An aspartate hemmed in by hydrophobic binder side chains marks this site on the hydrogenase maturation protease from Cyanophyceae. The binder is a 76-residue helical miniprotein. All structures and effects on binding described here come from computation, not from measurement.

Target sequence: MFERSKILIIGYGNTLRGDDGVGYKIAEMIEQWNLDNITSIAVHQLTPDLADKIAQSDTVFFIDAIPIHDINTANIQIKTLSINEKINNLAHHNNPEQLLYLTAAIYQKFPIAYWILVPALNFNFSEEFSLITQNHVNLTLEKIKNMLSIK

Starting binder: MTKEEVKEIALYRLYLGAGVIKFLLDEAEMKIKEAKTDPKVTFEKALRDLKEIARKIKKFSDIMEEVIDEARKAMQ

Structure prediction before any mutation:
């Protein structure tokens, strides 16, 4: 029998730095969906030990914040990641491409990978920016649901 | 695949796996130092964190054993 696709969500960012925490928060929200085929992990930074969980997935989503200065031009970006030629700095597993390379090299596994960049406002923005940040969070959740065909 | 290629691939995979274990050992050392010096870190929290690190080290050790077994089979 076919099993359903195994989905891994990794939301990352430093919640102590205000504007970096949106990926972390989105992963926490997705964890509350309680879907058997989705594992959602919130971390402050990407680390090389995540390669084990990535290797066990069919599809991985990396959810990160991108700082913005002008809310009128900010859009949620979704990039399909591919493994480029060797990235040789093992000490810096702080981006998704390096982590995918590590996963391929150690496990010989190649999940489909997406990088979702969520606009996030700096600290000291008004409550109006808080509403716009929340709107981007909600839009991101809807985009992920649509990509995964969740109703 | 030649025997030289099997050797190079296997050694590189083992090198990367060992690198992850080294990272995890450094994390464990940091957690131990924090448990000794930071009054906000309870002994129970330190034990939970160290147990998780130990479990991850075991997983990466297991994949290294699998790499070794695969390489030995490929050399036959």

That aspartate is the target's D49. The binder's V20, L24 and F60 lie against it, and K56 pairs with its charge. Nearby, the target offers a more hydrophobic surface made of L102, I106 and Y107. Each candidate is made from the baseline, meaning the best design so far, and is compared with it.

## Candidate 1: K59N

What does K59N do on the binder's second helix? It is predicted to be helpful and joins the baseline. The lysine's salt bridge with target D52 gives way to a hydrogen bond from the shorter, neutral asparagine. Elsewhere, binder R13 gains a hydrogen bond to the backbone of target A105. D52 apparently does not need a charged partner here, though either change could underlie the gain.

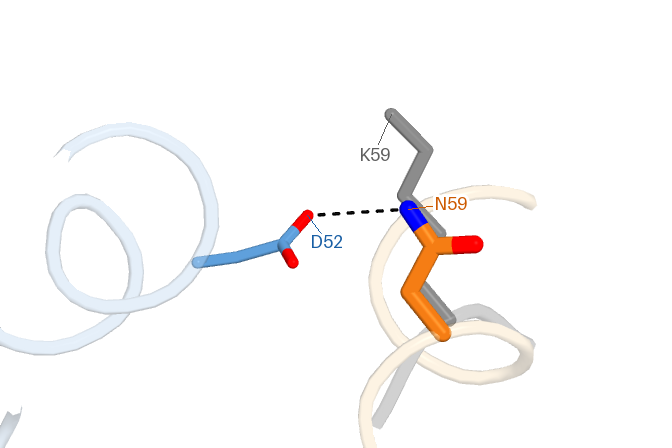
K59N beside target D52, with the old side chain in gray, the new one in orange and the target in blue. Throughout, dashed lines are the polar contacts of just the one model drawn; the text counts only contacts that most of the models share.

## Candidate 2: R13K and F60N

How do R13K on the first helix and F60N on the second fare together? They come out far behind in the prediction and are dropped. In the baseline, R13 hydrogen-bonds to the backbone of target A105 and I106, while F60 rests against target D49, D52 and Y107. The candidate cannot be placed reliably on the target, and the effects of its edits cannot be separated.

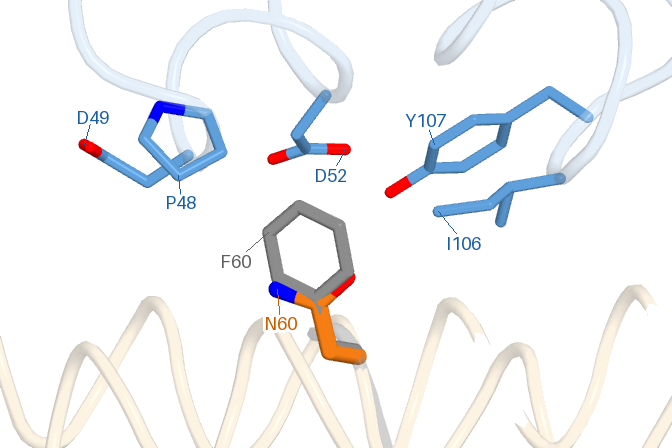
F60N overlaid on the baseline pose, near target D49, D52 and Y107.

## Candidate 3: F60M

What about F60M alone? The predicted loss is large, so F60 stays. Methionine is still hydrophobic, yet no dependable bound arrangement emerges. A thin, flexible chain is probably a poor substitute for the broad ring that spans target D49, D52 and Y107.

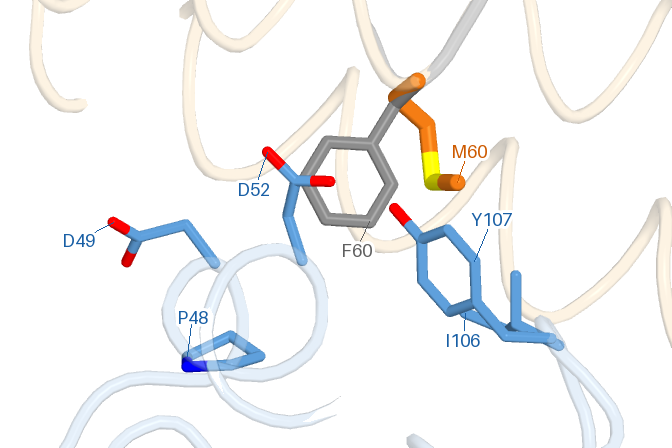
F60M on the baseline pose, with target D49, D52 and Y107.

## Candidate 4: I63M

How does the second helix respond to I63M? This candidate is predicted to bind far worse and is set aside. I63 makes hydrophobic contact with target I106 and Y107, which methionine could in principle also do. With the variant's placement uncertain, the contacts do not explain the loss.

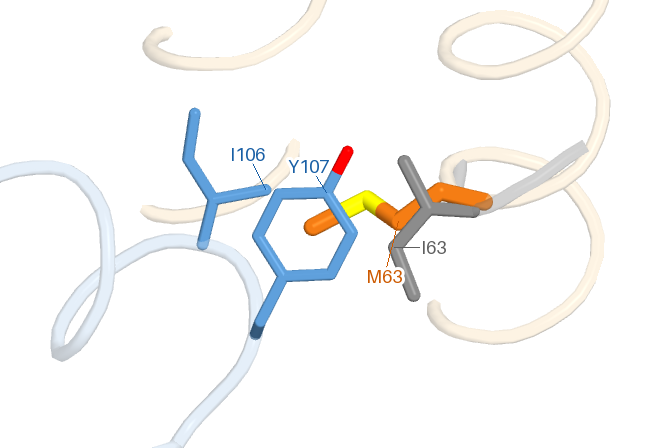
I63M superimposed on the baseline pose, beside target I106 and Y107.

## Candidate 5: F23N

What follows from F23N on the first helix? It is predicted to be very harmful, and the baseline keeps F23. The ring covers target T47, P48 and D49, where a loop meets a helix, and without it the model finds no convincing complex. Aromatic rings sit well against proline, and a small polar amide likely cannot supply the same surface.

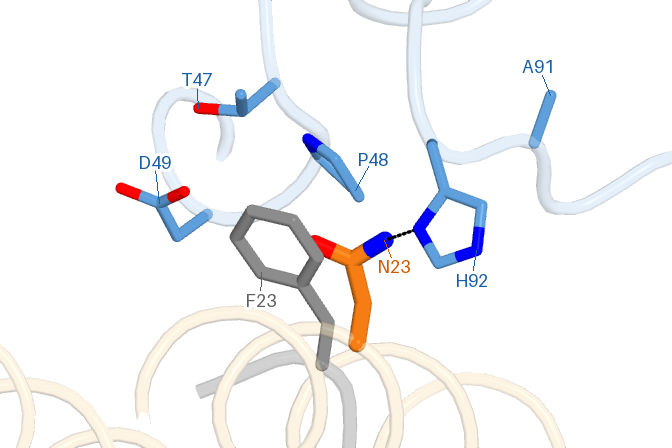
F23N near target T47, P48 and D49.

## Candidate 6: L24F

One position along, what is the effect of L24F? The result is a large predicted loss, and the edit is discarded. L24 lies against target D49, whereas the phenylalanine version has no settled position on the target. The larger ring may crowd a spot that several binder side chains already share.

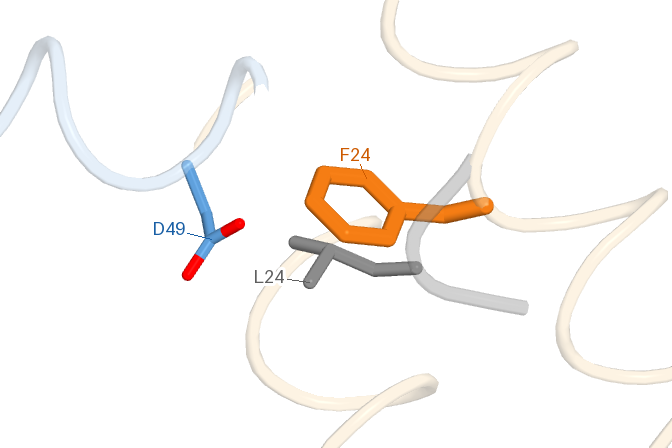
L24F next to target D49.

## Candidate 7: R13K

How does R13K do by itself? It comes out far behind in the prediction, leaving the baseline unchanged. R13 bonds to the backbone of target A105 and I106 and leans on Q108, at the end of a target helix. Lysine keeps the charge but yields no trustworthy complex, which suggests that arginine's reach and flat hydrogen-bonding head matter. This edit alone could account for candidate 2.

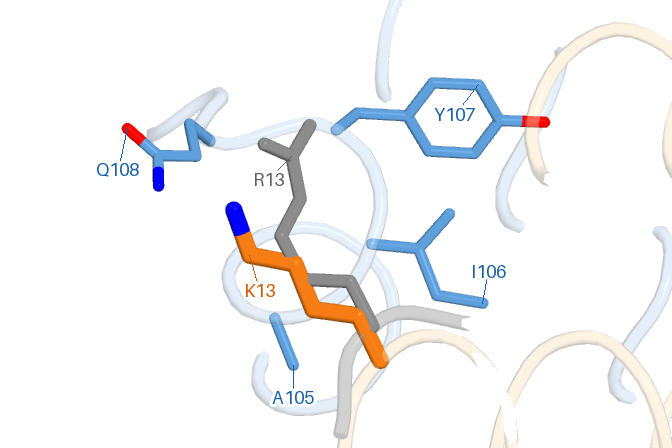
R13K with target A105, I106, Y107 and Q108.

## Candidate 8: F60L and V67I

What happens when the second helix takes both F60L and V67I? The pair is predicted to bind much worse, and neither edit is kept. Leucine removes the aromatic face from target D49, D52 and Y107, while isoleucine enlarges a side chain that only grazes target I106. The new contacts cannot be read with confidence. F60M makes the lost ring a plausible cause, but V67I may contribute.

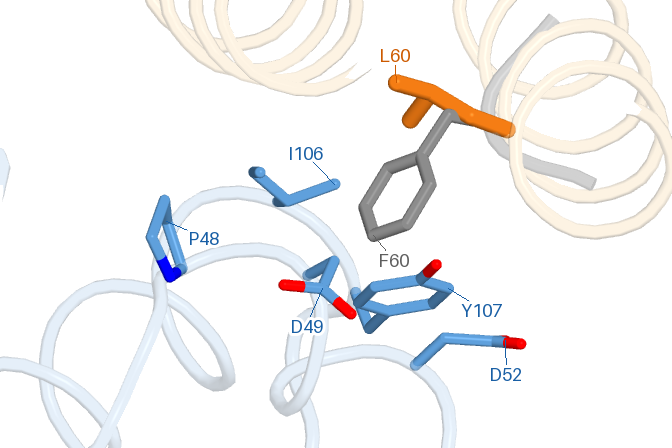
F60L placed on the baseline pose, among target D49, D52 and Y107.

## Candidate 9: L16M and V67Q

Where does L16M on the first helix, combined with V67Q, leave the design? It falls far behind in the prediction, so the baseline stands. L16 nestles among target L90, L102 and I106, and V67 sits at the fringe of I106. No clear binding mode remains after the edits. Methionine may fit that hydrophobic patch less snugly, or glutamine may be too polar for its edge.

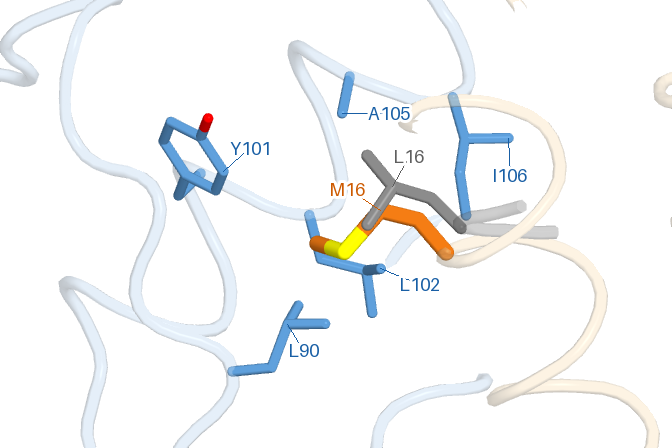
L16M among target L90, L102 and I106.

## Candidate 10: R13I and F60Y

What comes of pairing R13I with F60Y? Together they are predicted to be very harmful and are not carried forward. Isoleucine's side chain cannot make arginine's hydrogen bonds to the target backbone. Tyrosine keeps the ring but adds a hydroxyl near target D49 and D52. The modelled complex is unreliable, and this pairing cannot tell us whether tyrosine alone would be tolerated.

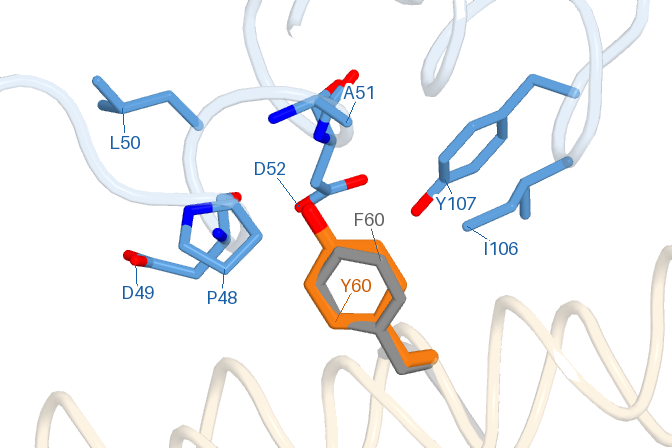
F60Y overlaid on the baseline pose, near target P48, D49, D52 and Y107.

## Candidate 11: Y12I and I63F

How does Y12I on the first helix combine with I63F? The pair brings a large predicted loss and is dropped. Y12 both touches and hydrogen-bonds to target Y101, and isoleucine has neither its ring nor its hydroxyl. I63F adds bulk beside target I106 and Y107. Either could be why the binder no longer finds a definite seat.

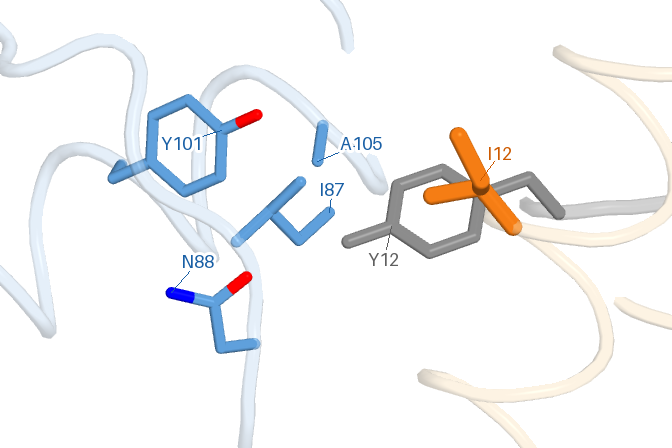
Y12I with target I87, N88, Y101 and A105.

## Candidate 12: R13A

What does trimming a side chain with R13A do? The design is predicted to bind far worse, so arginine remains. Alanine's methyl group cannot hydrogen-bond to the backbone of target A105 or I106 and offers little to Q108. Losing that attachment plausibly explains why the binder's position becomes uncertain.

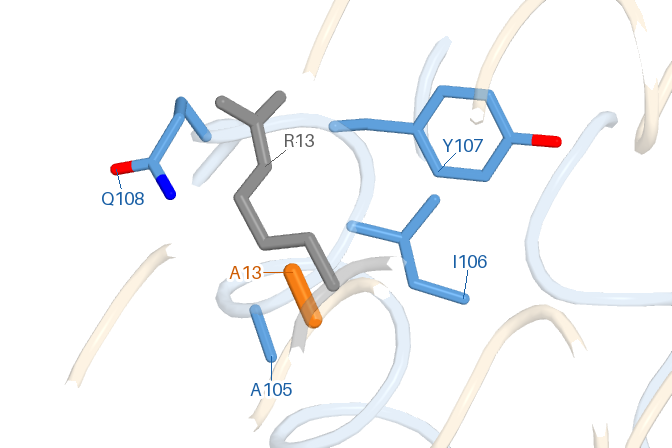
R13A beside target A105, I106 and Q108.

## Candidate 13: R13W

And a bulky ring at the same position, R13W? This too is predicted to be very harmful, and it is not adopted. Tryptophan can donate a hydrogen bond, but its rigid ring probably cannot approach the backbone of target A105 and I106 as arginine does. No credible complex results, so size seems no more sufficient here than charge.

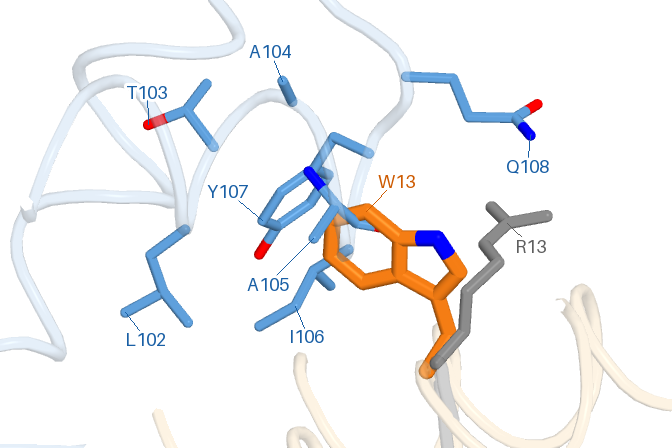
R13W on the baseline pose, alongside target residues L102 through Q108.

## Candidate 14: R13K and F60M

What happens when R13K and F60M are made together? They come out far behind in the prediction, as each does alone, and the baseline holds. The binder gives up both the arginine at the target's helix end and the ring over target D49, D52 and Y107. Its placement is again unresolved, with no sign that one edit compensates for the other.

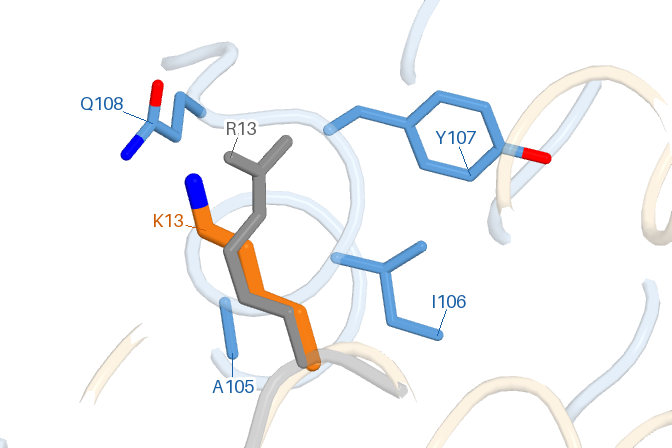
R13K superimposed on the baseline pose, near target A105, I106 and Q108.

## Candidate 15: G17I

How does G17I on the first helix fare? It gives a predicted gain and enters the baseline. Glycine scarcely reaches target I106, whereas isoleucine presses against it, probably filling spare room with hydrophobic surface. Replacing glycine may also steady the helix.

The gain comes despite some lost contacts. Binder R13 gives up its hydrogen bond to target A105 and its contact with Q108, and binder I63 leaves target I106. Those particular interactions therefore appear dispensable.

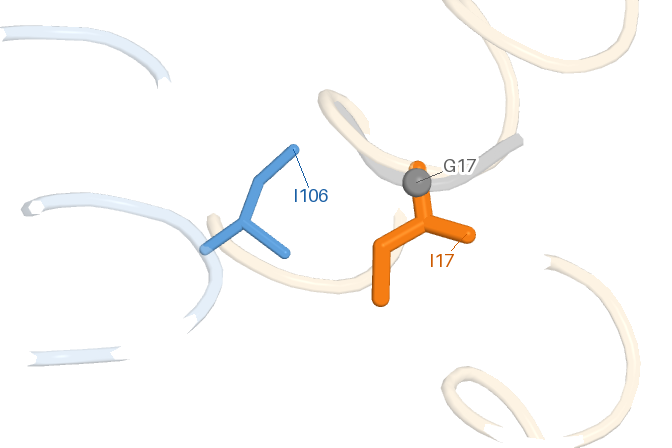
G17I next to target I106.

## Candidate 16: V20I and I63K

What do V20I on the first helix and I63K on the second do together? The pair is predicted to bind better, and both edits are kept. I20 retains valine's contacts with target P48 and D49 and, being a carbon larger, also reaches L102. K63 lies along target I106 and Y107, presumably using the hydrocarbon part of its chain, where I63 touches only Y107.

Meanwhile, binder L16 loses contact with target L90, and binder F60 with target Y107. Neither edit is tried alone, so the credit belongs to the pair.

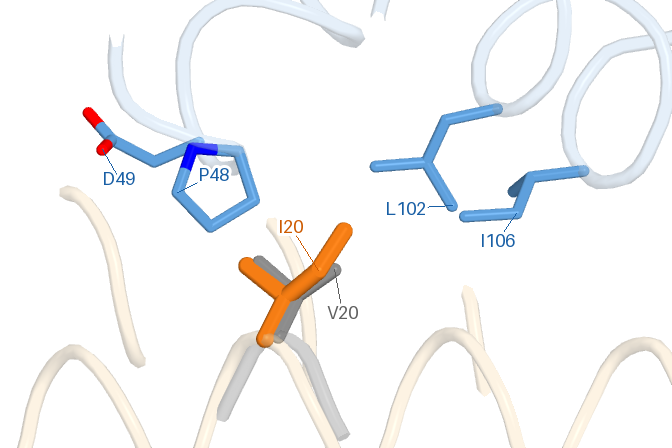
V20I among target P48, D49, L102 and I106.

## What this target wants

Candidate 16 is the best design overall, carrying G17I, V20I, K59N and I63K. It comes out far ahead of the starting binder in the prediction, and its interface is modelled with confidence.

Final binder: MTKEEVKEIALYRLYLIAGIIKFLLDEAEMKIKEAKTDPKVTFEKALRDLKEIARKIKNFSDKMEEVIDEARKAMQ

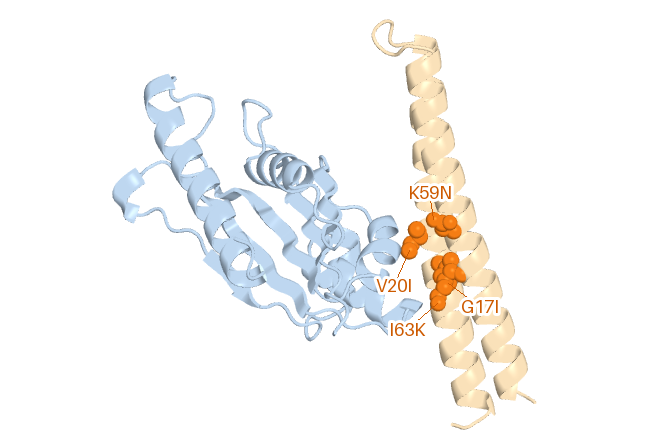
The final complex, with the target in pale blue, the binder in pale orange and the side chains that differ from the start as orange spheres.

On the binder's first helix, the predictions favor branched hydrophobic side chains: L16 against target L102 and I106, I17 against I106, and I20 reaching from P48 and D49 to L102. They also favor an aromatic ring at binder position 23, over target T47 and P48, and leucine over phenylalanine at position 24. Binder position 13 calls for arginine, which still hydrogen-bonds to the backbone of target I106 in the final model. Binder Y12 bonds to target Y101, although its importance is never isolated.

On the second helix, the favored design holds F60 against target D49 and D52, with the unedited K56 forming a salt bridge to D49. Asparagine is preferred to lysine at binder position 59, though it is not among the final contacts. Lysine at binder position 63 is supported only in company with V20I.

The predictions argue against replacing binder R13 with lysine, alanine or tryptophan, removing the rings of F23 or F60, and making L24F or I63M. Even swaps that preserve charge or hydrophobicity can bring large predicted losses. What the predictions favor is keeping the arginine and those rings while adding hydrophobic bulk where a small binder residue faces the target's L102 and I106 patch.